The target is a GCN5-related N-acetyltransferase from Salinibacter.

Target sequence: MTRQELNDEIEHLAKEVLPERAQQENYPVHFDHCFLRIAYDATVGGKWDESIDRPFKDNASTDQLETAKQRLEQMVEDPDLCHRLNEKSLEYR

Starting minibinder sequence: MAKAKKASKKVKKEVAKFIEEALKKVGKAKSKQEVLDVLYAVDDALYDQAALYREVQKIVAKNKKALFKAKKTDEVRKVVASILKELLKKVKA

Folding the sequences together gives this model.
């Protein structure tokens, strides 16, 4: 996928798909910026903006964008994964 | 032995002041989106304070049904104000 296609899918997952799921399922967070933060931290294995300049969409590598998209997709299907990744995200901070 | 990091007394005072200002903004907000933007700003500001942020996550999750069912500005204002007041109580404890 192109960088633009990856960023468009990431935005769709975080702004539309996951918030809708979180209204109906037991997720640890409910807002678009929260899901992005969890996915970005999981992608870099740390507090993401300490290693990548803001905004992530412009400064992450294509491989990092693909990984972030995969984490968001996985969290759609697995709320427990979202809980685990959220805990790791908070441990970085 | 690993233990949860406790927010300092100084940080708690700064956070409490921030939440009190947020409550004033909620009272003055003229639309549903303006009210939600205040809550989003508080959520985003506390992410780097992991112990306090866990309380934010719990309080939002506890109130998510009311939050997402509220359609009118005054309904959203009541729920967001309740969330912020509960959080303020935790911070001051």
């Amino acid at each position: 996928m192109t960088r633009q296609e990856l960023n468009d899918e990431i935005e769709h997952l975080a702004k539309e798909v996951l918030p809708e799921r979180a209204q109906q399922e037991n997720y640890p967070v409910h807002f678009d910026h929260c899901f992005l933060r969890i996915a970005y931290d999981a992608t870099v294995g740390g507090k993401w903006d300490e290693s990548i300049d803001r905004p992530f969409k412009d400064n992450a590598s294509t491989d990092q964008l693909e990984t972030a998209k995969q984490r968001l997709e996985q969290m759609v299907e697995d709320p427990d994964l979202c809980h685990r990744l959220n805990e790791k995200s908070l441990e970085y901070r | 032995m690993a233990k949860a990091k406790k927010a300092s007394k100084k940080v708690k005072k700064e956070v409490a002041k921030f939440i009190e200002e947020a409550l004033k903004k909620v009272g003055k907000a003229k639309s549903k989106q303006e009210v939600l933007d205040v809550l989003y700003a508080v959520d985003d500001a506390l992410y780097d304070q992991a112990a306090l942020y866990r309380e934010v996550q719990k309080i939002v999750a506890k109130n998510k049904k009311a939050l997402f069912k509220a359609k009118k500005t005054d309904e959203v204002r009541k729920v967001v104000a309740s969330i912020l007041k509960e959080l303020l109580k935790k911070v001051k404890a």

All structures were generated by a model, and the effects on binding were predicted from them rather than measured.

## Step 1: A50->L/F68->D

Both positions lay in the binder's helix 3, where A50 rested against the target's L90 and F68 against its Q23 and H30. The call for A50->L/F68->D was that predicted binding fell steeply.

The variant could not be placed on the target with confidence, so there were no new contacts to read. Leucine may have been too large beside L90, or aspartate a poor replacement for an aromatic surface. The starting design was retained.

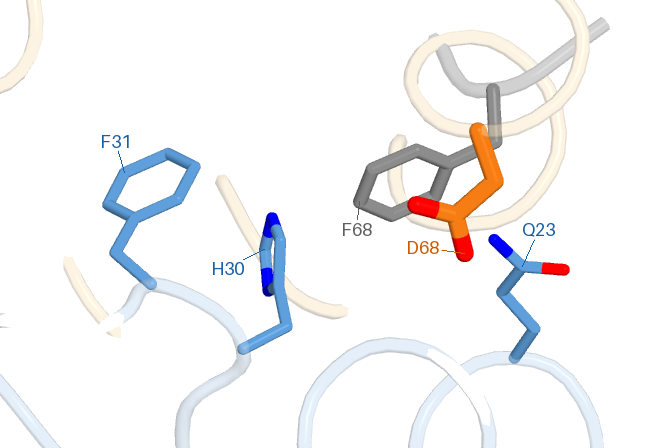
F68->D near the target's Q23, H30 and F31, with the old side chain in gray, the new one in orange and target residues in blue. In every panel, a dashed line is a polar contact in that particular model; the text counts only contacts that most of the models share.

## Step 2: V60->I/F68->R

In helix 3, the binder's V60 lay against the target's H30 and F31, and F68 touched Q23 and H30. The predicted verdict on V60->I/F68->R was greatly reduced binding.

Again no reliable pose emerged, and the pair was dropped. Both variants so far had replaced F68 with a charged residue, which hinted that this site suited a nonpolar ring, although neither changed F68 alone.

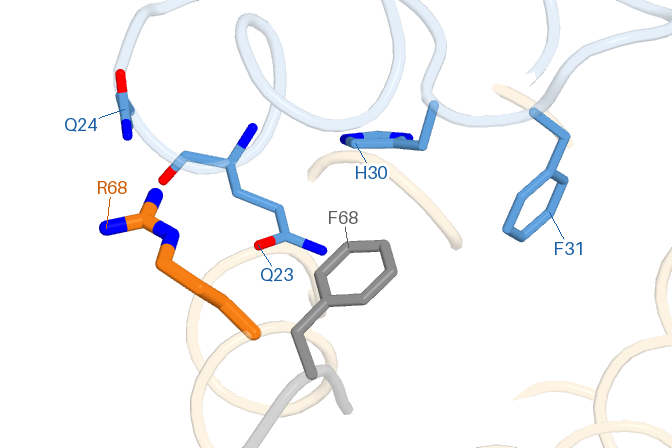
F68->R beside the target's Q23, Q24, H30 and F31.

## Step 3: D44->E/A61->S

The binder's D44, in helix 2, formed a salt bridge with the target's R37, while A61 in helix 3 only grazed H30. With D44->E/A61->S, the binder was predicted to rank above the best design so far, and both substitutions were kept.

E44 lay against the target's H33 instead of pairing with R37, and S61 still only brushed H30. The binder's Y47 gained contact with H33 but lost its hold on S89 and L90, and D43 lost its own salt bridge to R37. Closer packing around H33 may have outweighed these losses, but neither substitution could be credited alone.

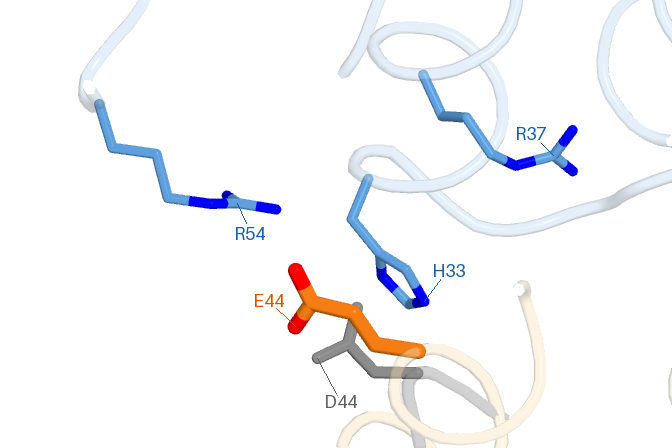
D44->E with the target's H33, R37 and R54.

## Step 4: Y47->Q

The binder's Y47, in helix 2, packed against the target's H33 and R37 and hydrogen-bonded to H33 and to the backbone of H33 and C34. For the Y47->Q variant, binding was expected to be stronger than that of the best design so far, and it was carried forward.

Q47 gave up the H33 and C34 contacts, lying against R37 and hydrogen-bonding to it. An amide is a natural partner for arginine and may have fitted this polar spot more easily than a rigid ring, though the contacts alone did not explain the gain.

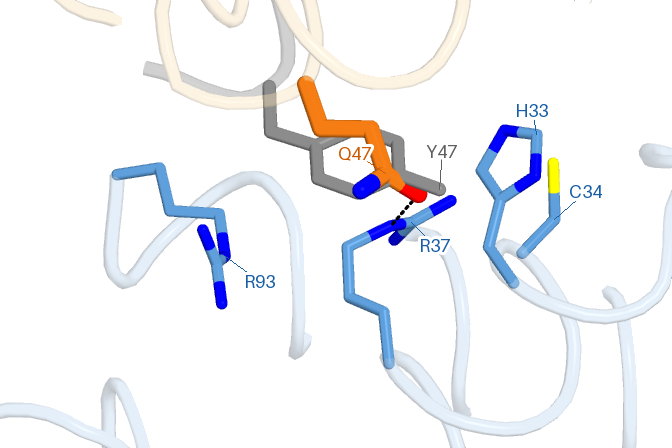
Y47->Q among the target's H33, C34, R37 and R93.

## Step 5: L39->I/D48->R

The binder's L39, in helix 2, touched the target's F31, and D48, in the following loop, made salt bridges to the target's K47 and R93. Edited by L39->I/D48->R, the binder was predicted to hold the target far less strongly.

No dependable pose was found, and the pair was discarded. Arginine would have put a positive charge where aspartate had paired with positive side chains, making repulsion a plausible cause. Isoleucine's different branching might also have disturbed packing on F31.

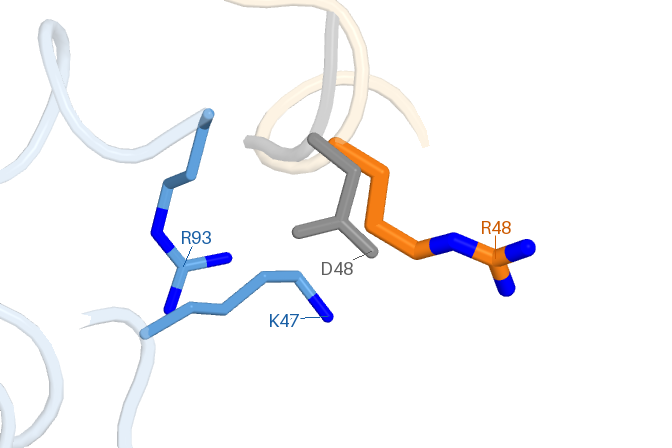
D48->R, with the variant laid onto the earlier design's pose, near the target's K47 and R93.

## Step 6: Y53->D/K64->L

In helix 3, the binder's Y53 packed against the target's L90. K64 lay along H30 and hydrogen-bonded to the backbone of A22 and E25. The predicted annotation for Y53->D/K64->L was strongly affinity-reducing, and neither substitution was kept.

D53 stayed against L90 and gained a salt bridge to R37. L64 still touched H30, but its hydrocarbon side chain could not make lysine's hydrogen bonds. The binder's Q57 also lost a hydrogen bond to the target's N86, and F68 came off H30. Losing the lysine anchor may have loosened helix 3, although a cost from D53 could not be excluded.

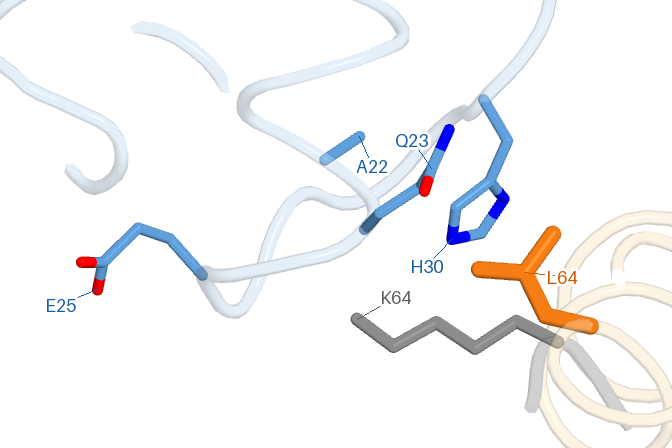
K64->L with the target's A22, Q23, E25 and H30.

## Step 7: Q47->R

The binder's Q47 lay against the target's R37 and hydrogen-bonded to it. Here the call for Q47->R was a large drop in predicted binding, so glutamine stayed.

R47 still touched R37 but lost the hydrogen bond, and it brought positive charge close to the target's R54 and R93. The binder's E44 also came off H33, while Y53 gained a hydrogen bond to R37. Repulsion within this arginine-rich patch was the likeliest explanation.

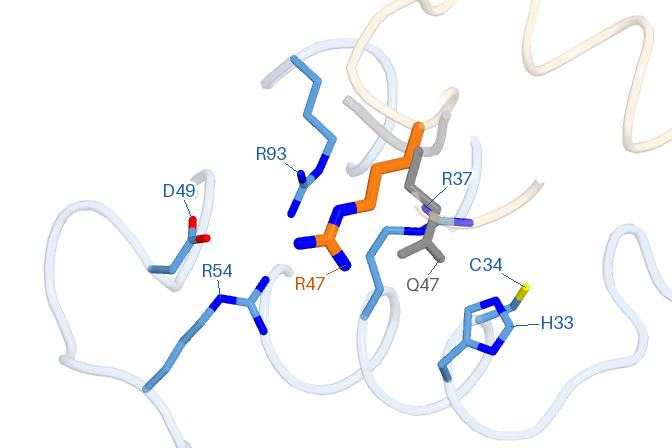
Q47->R with the target's H33, R37, R54 and R93.

## Step 8: D43->S

The binder's D43, in helix 2, sat against the target's F31 and H33 and hydrogen-bonded to H33. The verdict on D43->S was improved predicted binding, and serine was adopted.

S43 preserved all these contacts, while the binder's Q47 gained packing on H33 and V60 on H30. Aspartate had been without its salt bridge since step 3. A small neutral hydroxyl probably supplied the same hydrogen bond without the cost of holding an unpaired charge against the target's rings.

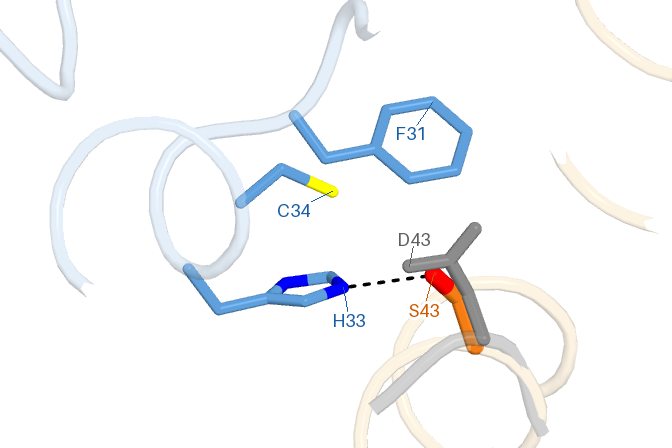
D43->S beside the target's F31, H33 and C34.

## Step 9: Y40->S

The binder's Y40, in helix 2, packed against the target's F31 and H33. With Y40->S, the binder likely ranked below the best design so far in predicted binding, and the substitution was not taken up at this step.

S40 still touched F31, but a backbone hydrogen bond replaced the packing on H33. The binder's K64 gained contact with Q23, while L67 lost F31. In this background, the new contacts apparently did not make up for the thinner cover over F31 and H33.

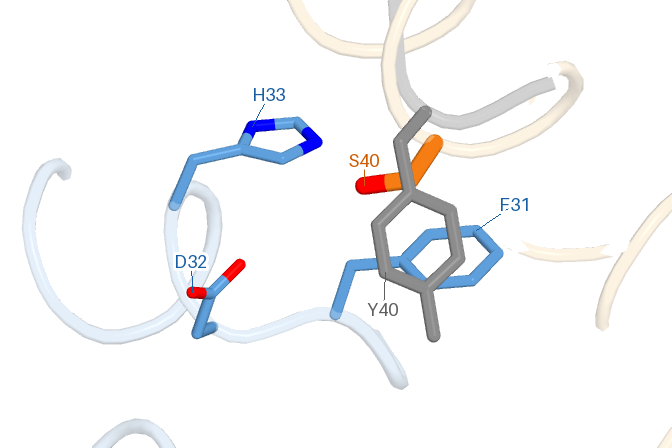
Y40->S with the target's F31, D32 and H33.

## Step 10: A50->T

The binder's A50, early in helix 3, nestled against the target's L90 and R93. For the A50->T variant, we expected much weaker binding than for the best design so far, and alanine was retained.

T50 touched L90 but not R93, and the binder's Q47 lost contact with H33. Threonine is larger, branched near the backbone and less favorable in a helix. Together with the leucine variant of step 1, this suggested a close fit with little room beyond a methyl group.

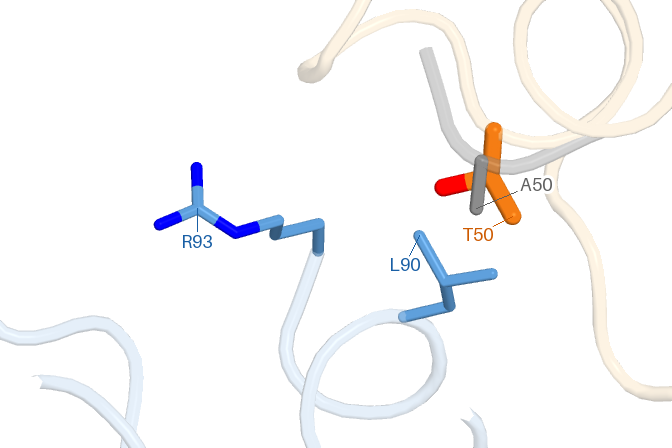
A50->T against the target's L90 and R93.

## Step 11: S43->F

The binder's S43 touched the target's F31 and H33 and hydrogen-bonded to H33. Once edited by S43->F, the binder was expected to bind much less strongly.

The model found no convincing arrangement for the complex, and serine stayed. Phenylalanine could not make the side-chain hydrogen bond that aspartate and serine had shared, and its ring was probably too large for the space, despite the aromatic neighbors.

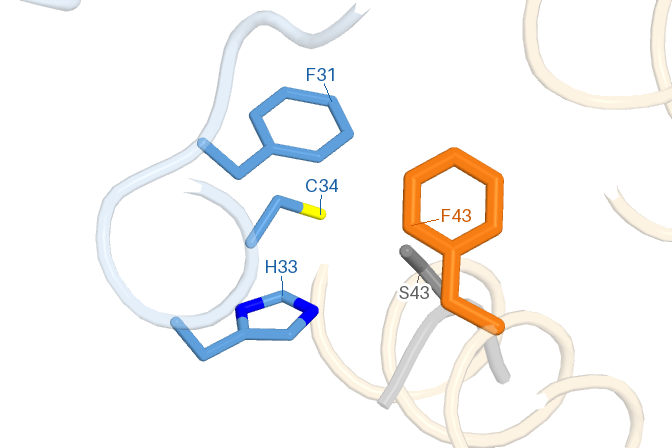
S43->F near the target's F31, H33 and C34.

## Step 12: Y40->R

The binder's Y40 still lay across the target's F31 and H33. The computed annotation for Y40->R was affinity-reducing, and arginine was not kept.

R40 touched F31 and formed a salt bridge with the target's D32, but it left H33. The binder's K64 gained Q23, while V60 and L67 both lost F31. As in step 9, replacing tyrosine alone thinned the packing around F31, and a new salt bridge evidently did not repay that.

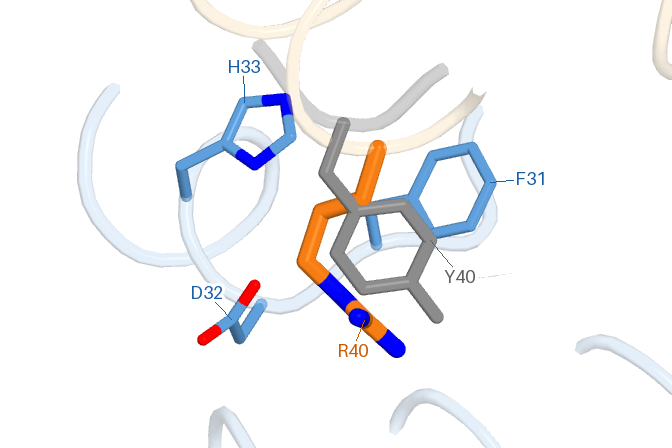
Y40->R with the target's F31, D32 and H33.

## Step 13: Y40->S/Y53->Q

The binder's Y40 in helix 2 packed against the target's F31 and H33, and Y53 in helix 3 against C34 and L90. The call for Y40->S/Y53->Q was that predicted binding went up, and both substitutions were carried forward.

S40 behaved as in step 9, touching F31 and making a backbone hydrogen bond to H33; again K64 gained Q23 and L67 lost F31. Q53 kept L90 but released C34, and the binder's Q47 gained a backbone hydrogen bond to the target's R93.

Because Y40->S alone had lowered predicted binding in the same background, adding Y53->Q made the difference. The slimmer glutamine may have let the binder settle toward R93. It was not tried alone, so whether it needed S40 remained unknown.

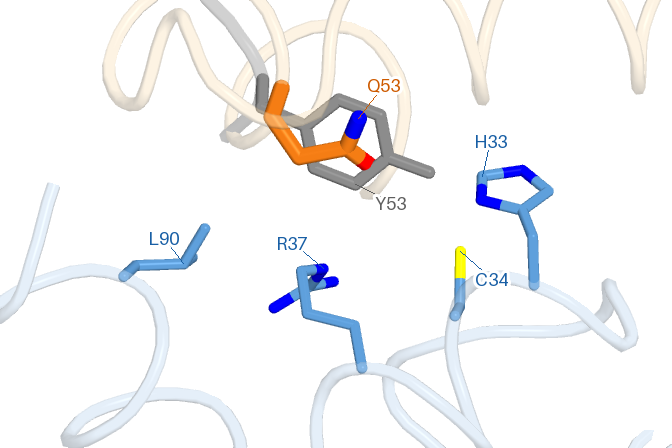
Y53->Q with the target's H33, C34, R37 and L90.

## Step 14: V60->I

The binder's V60, in helix 3, rested on the target's H30 and F31. The verdict on V60->I was essentially unchanged predicted binding, so valine stayed.

I60 made the same contacts, although the binder's S43 lost F31. The site appeared to accept either branched nonpolar residue. This pointed to F68->R as the likelier source of the drop in step 2, though the background had since changed.

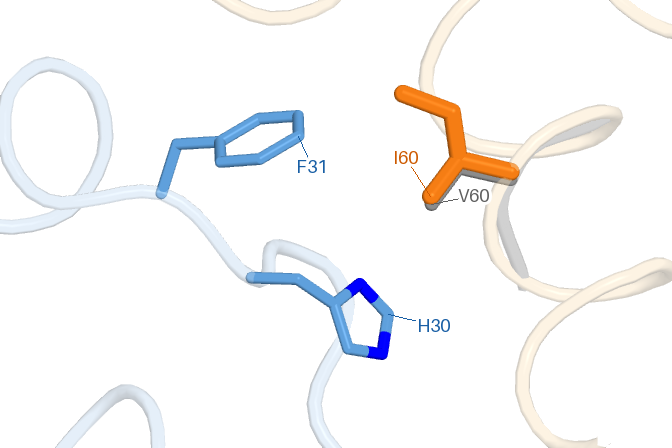
V60->I against the target's H30 and F31.

## Step 15: Q47->D

By now the binder's Q47 engaged the target through a backbone hydrogen bond to R93. With Q47->D, the binder was predicted to rank alongside the best design so far, and glutamine was retained.

D47 kept that bond, added a hydrogen bond to H33, and lay against R37 in a salt bridge. However, the binder's S40 lost its backbone hydrogen bond to H33 and A50 came off R93. Negative charge seemed to suit this patch better than the positive charge of step 7, but the gains and losses may have cancelled.

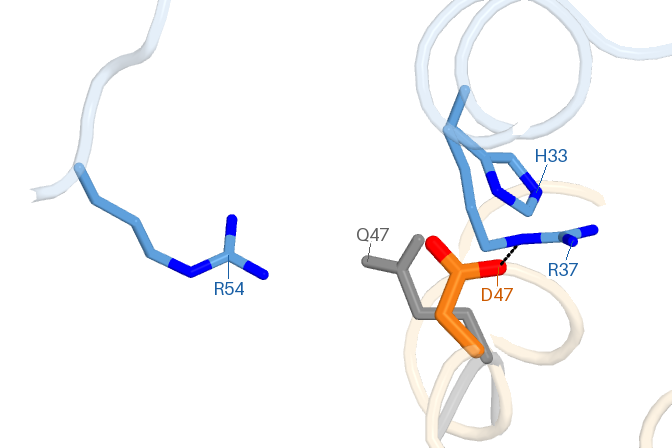
Q47->D with the target's H33, R37 and R54.

## Step 16: A4->I

The binder's A4, in helix 1, had no lasting contact with the target. For the A4->I variant, expected binding was on par with that of the best design so far.

I4 also stayed clear of the target, which probably explained the lack of effect. It was not kept.

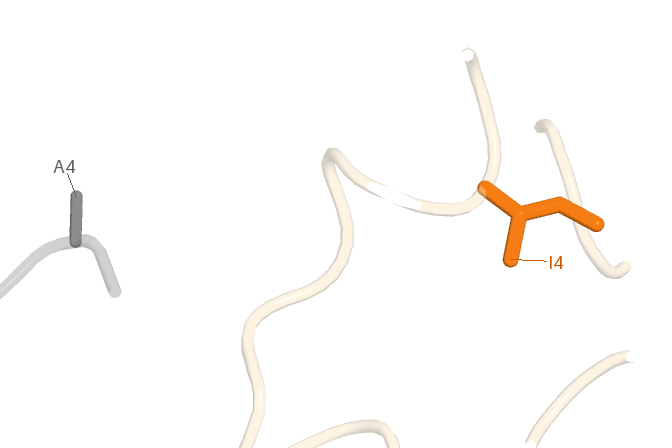
A4->I, with the old binder laid onto the new pose and no target residue close enough to be drawn.

## Step 17: V38->I

The binder's V38 sat in helix 2, next to L39, and made no consistent target contact. Edited by V38->I, the binder was predicted to bind about as strongly as before.

I38 did not engage the target either, so its extra carbon presumably had nothing to add at the interface. Valine remained.

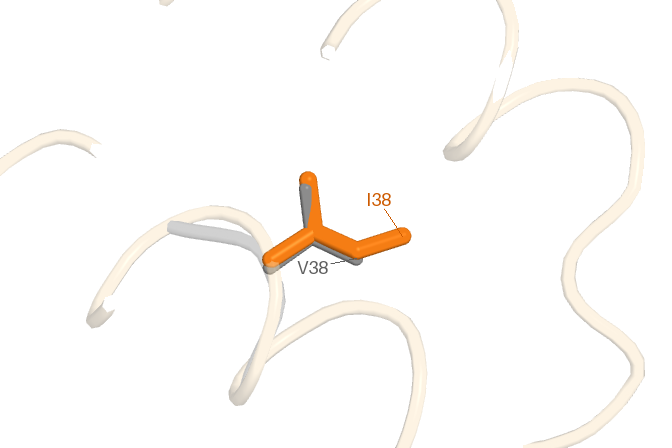
V38->I, with no target residue near enough to be shown.

## Step 18: L52->F

The binder's L52, in helix 3 beside Q53, had no persistent contact with the target. The predicted annotation for L52->F was affinity-neutral, and leucine stayed.

F52 likewise found no target partner. The larger ring was apparently tolerated because it lay outside the binding surface.

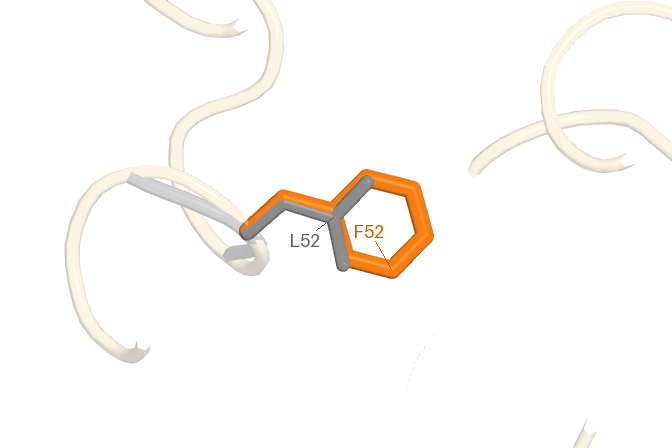
L52->F, with no target residue within drawing range.

## The final design and what the target favors

The best design overall came from step 13 and carried Y40->S/D43->S/D44->E/Y47->Q/Y53->Q/A61->S. It ranked far above the start in predicted binding, with a confidently modelled interface.

Final sequence: MAKAKKASKKVKKEVAKFIEEALKKVGKAKSKQEVLDVLSAVSEALQDQAALQREVQKIVSKNKKALFKAKKTDEVRKVVASILKELLKKVKA

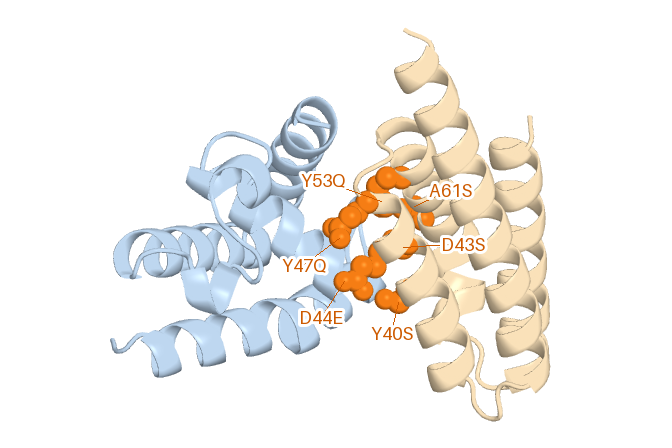
The whole final complex, with the target in pale blue, the binder in pale orange and side chains that differ from the start as orange spheres.

The predictions favored close packing around the target's H30, F31 and H33. The binder's L39, S40, S43, V60 and F68 covered F31, and E44 lay against H33. Position 43 did best with a small neutral hydrogen-bonding residue, and position 60 accepted valine or isoleucine. Serine at 40 was favored only together with Q53. F68 and K64, which bonded to the backbone of the target's A22 and E25, looked worth preserving, although each was changed only as part of a pair.

Toward the target's R37, K47, R54 and R93, the predictions favored glutamine or aspartate at binder position 47 and were consistent with keeping an acid at 48. Beside the target's L90 and R93, they favored alanine at 50, with glutamine at 53 against L90. The binder's R54 and Q57 completed this side through a salt bridge to E87 and a hydrogen bond to N86.

The predictions argued against positive charge at binder position 47 and probably 48, added bulk at 43 or 50, and probably any charge at 68. New salt bridges did not by themselves improve predicted binding, and larger nonpolar residues at 4, 38 and 52, off the interface, brought no gain.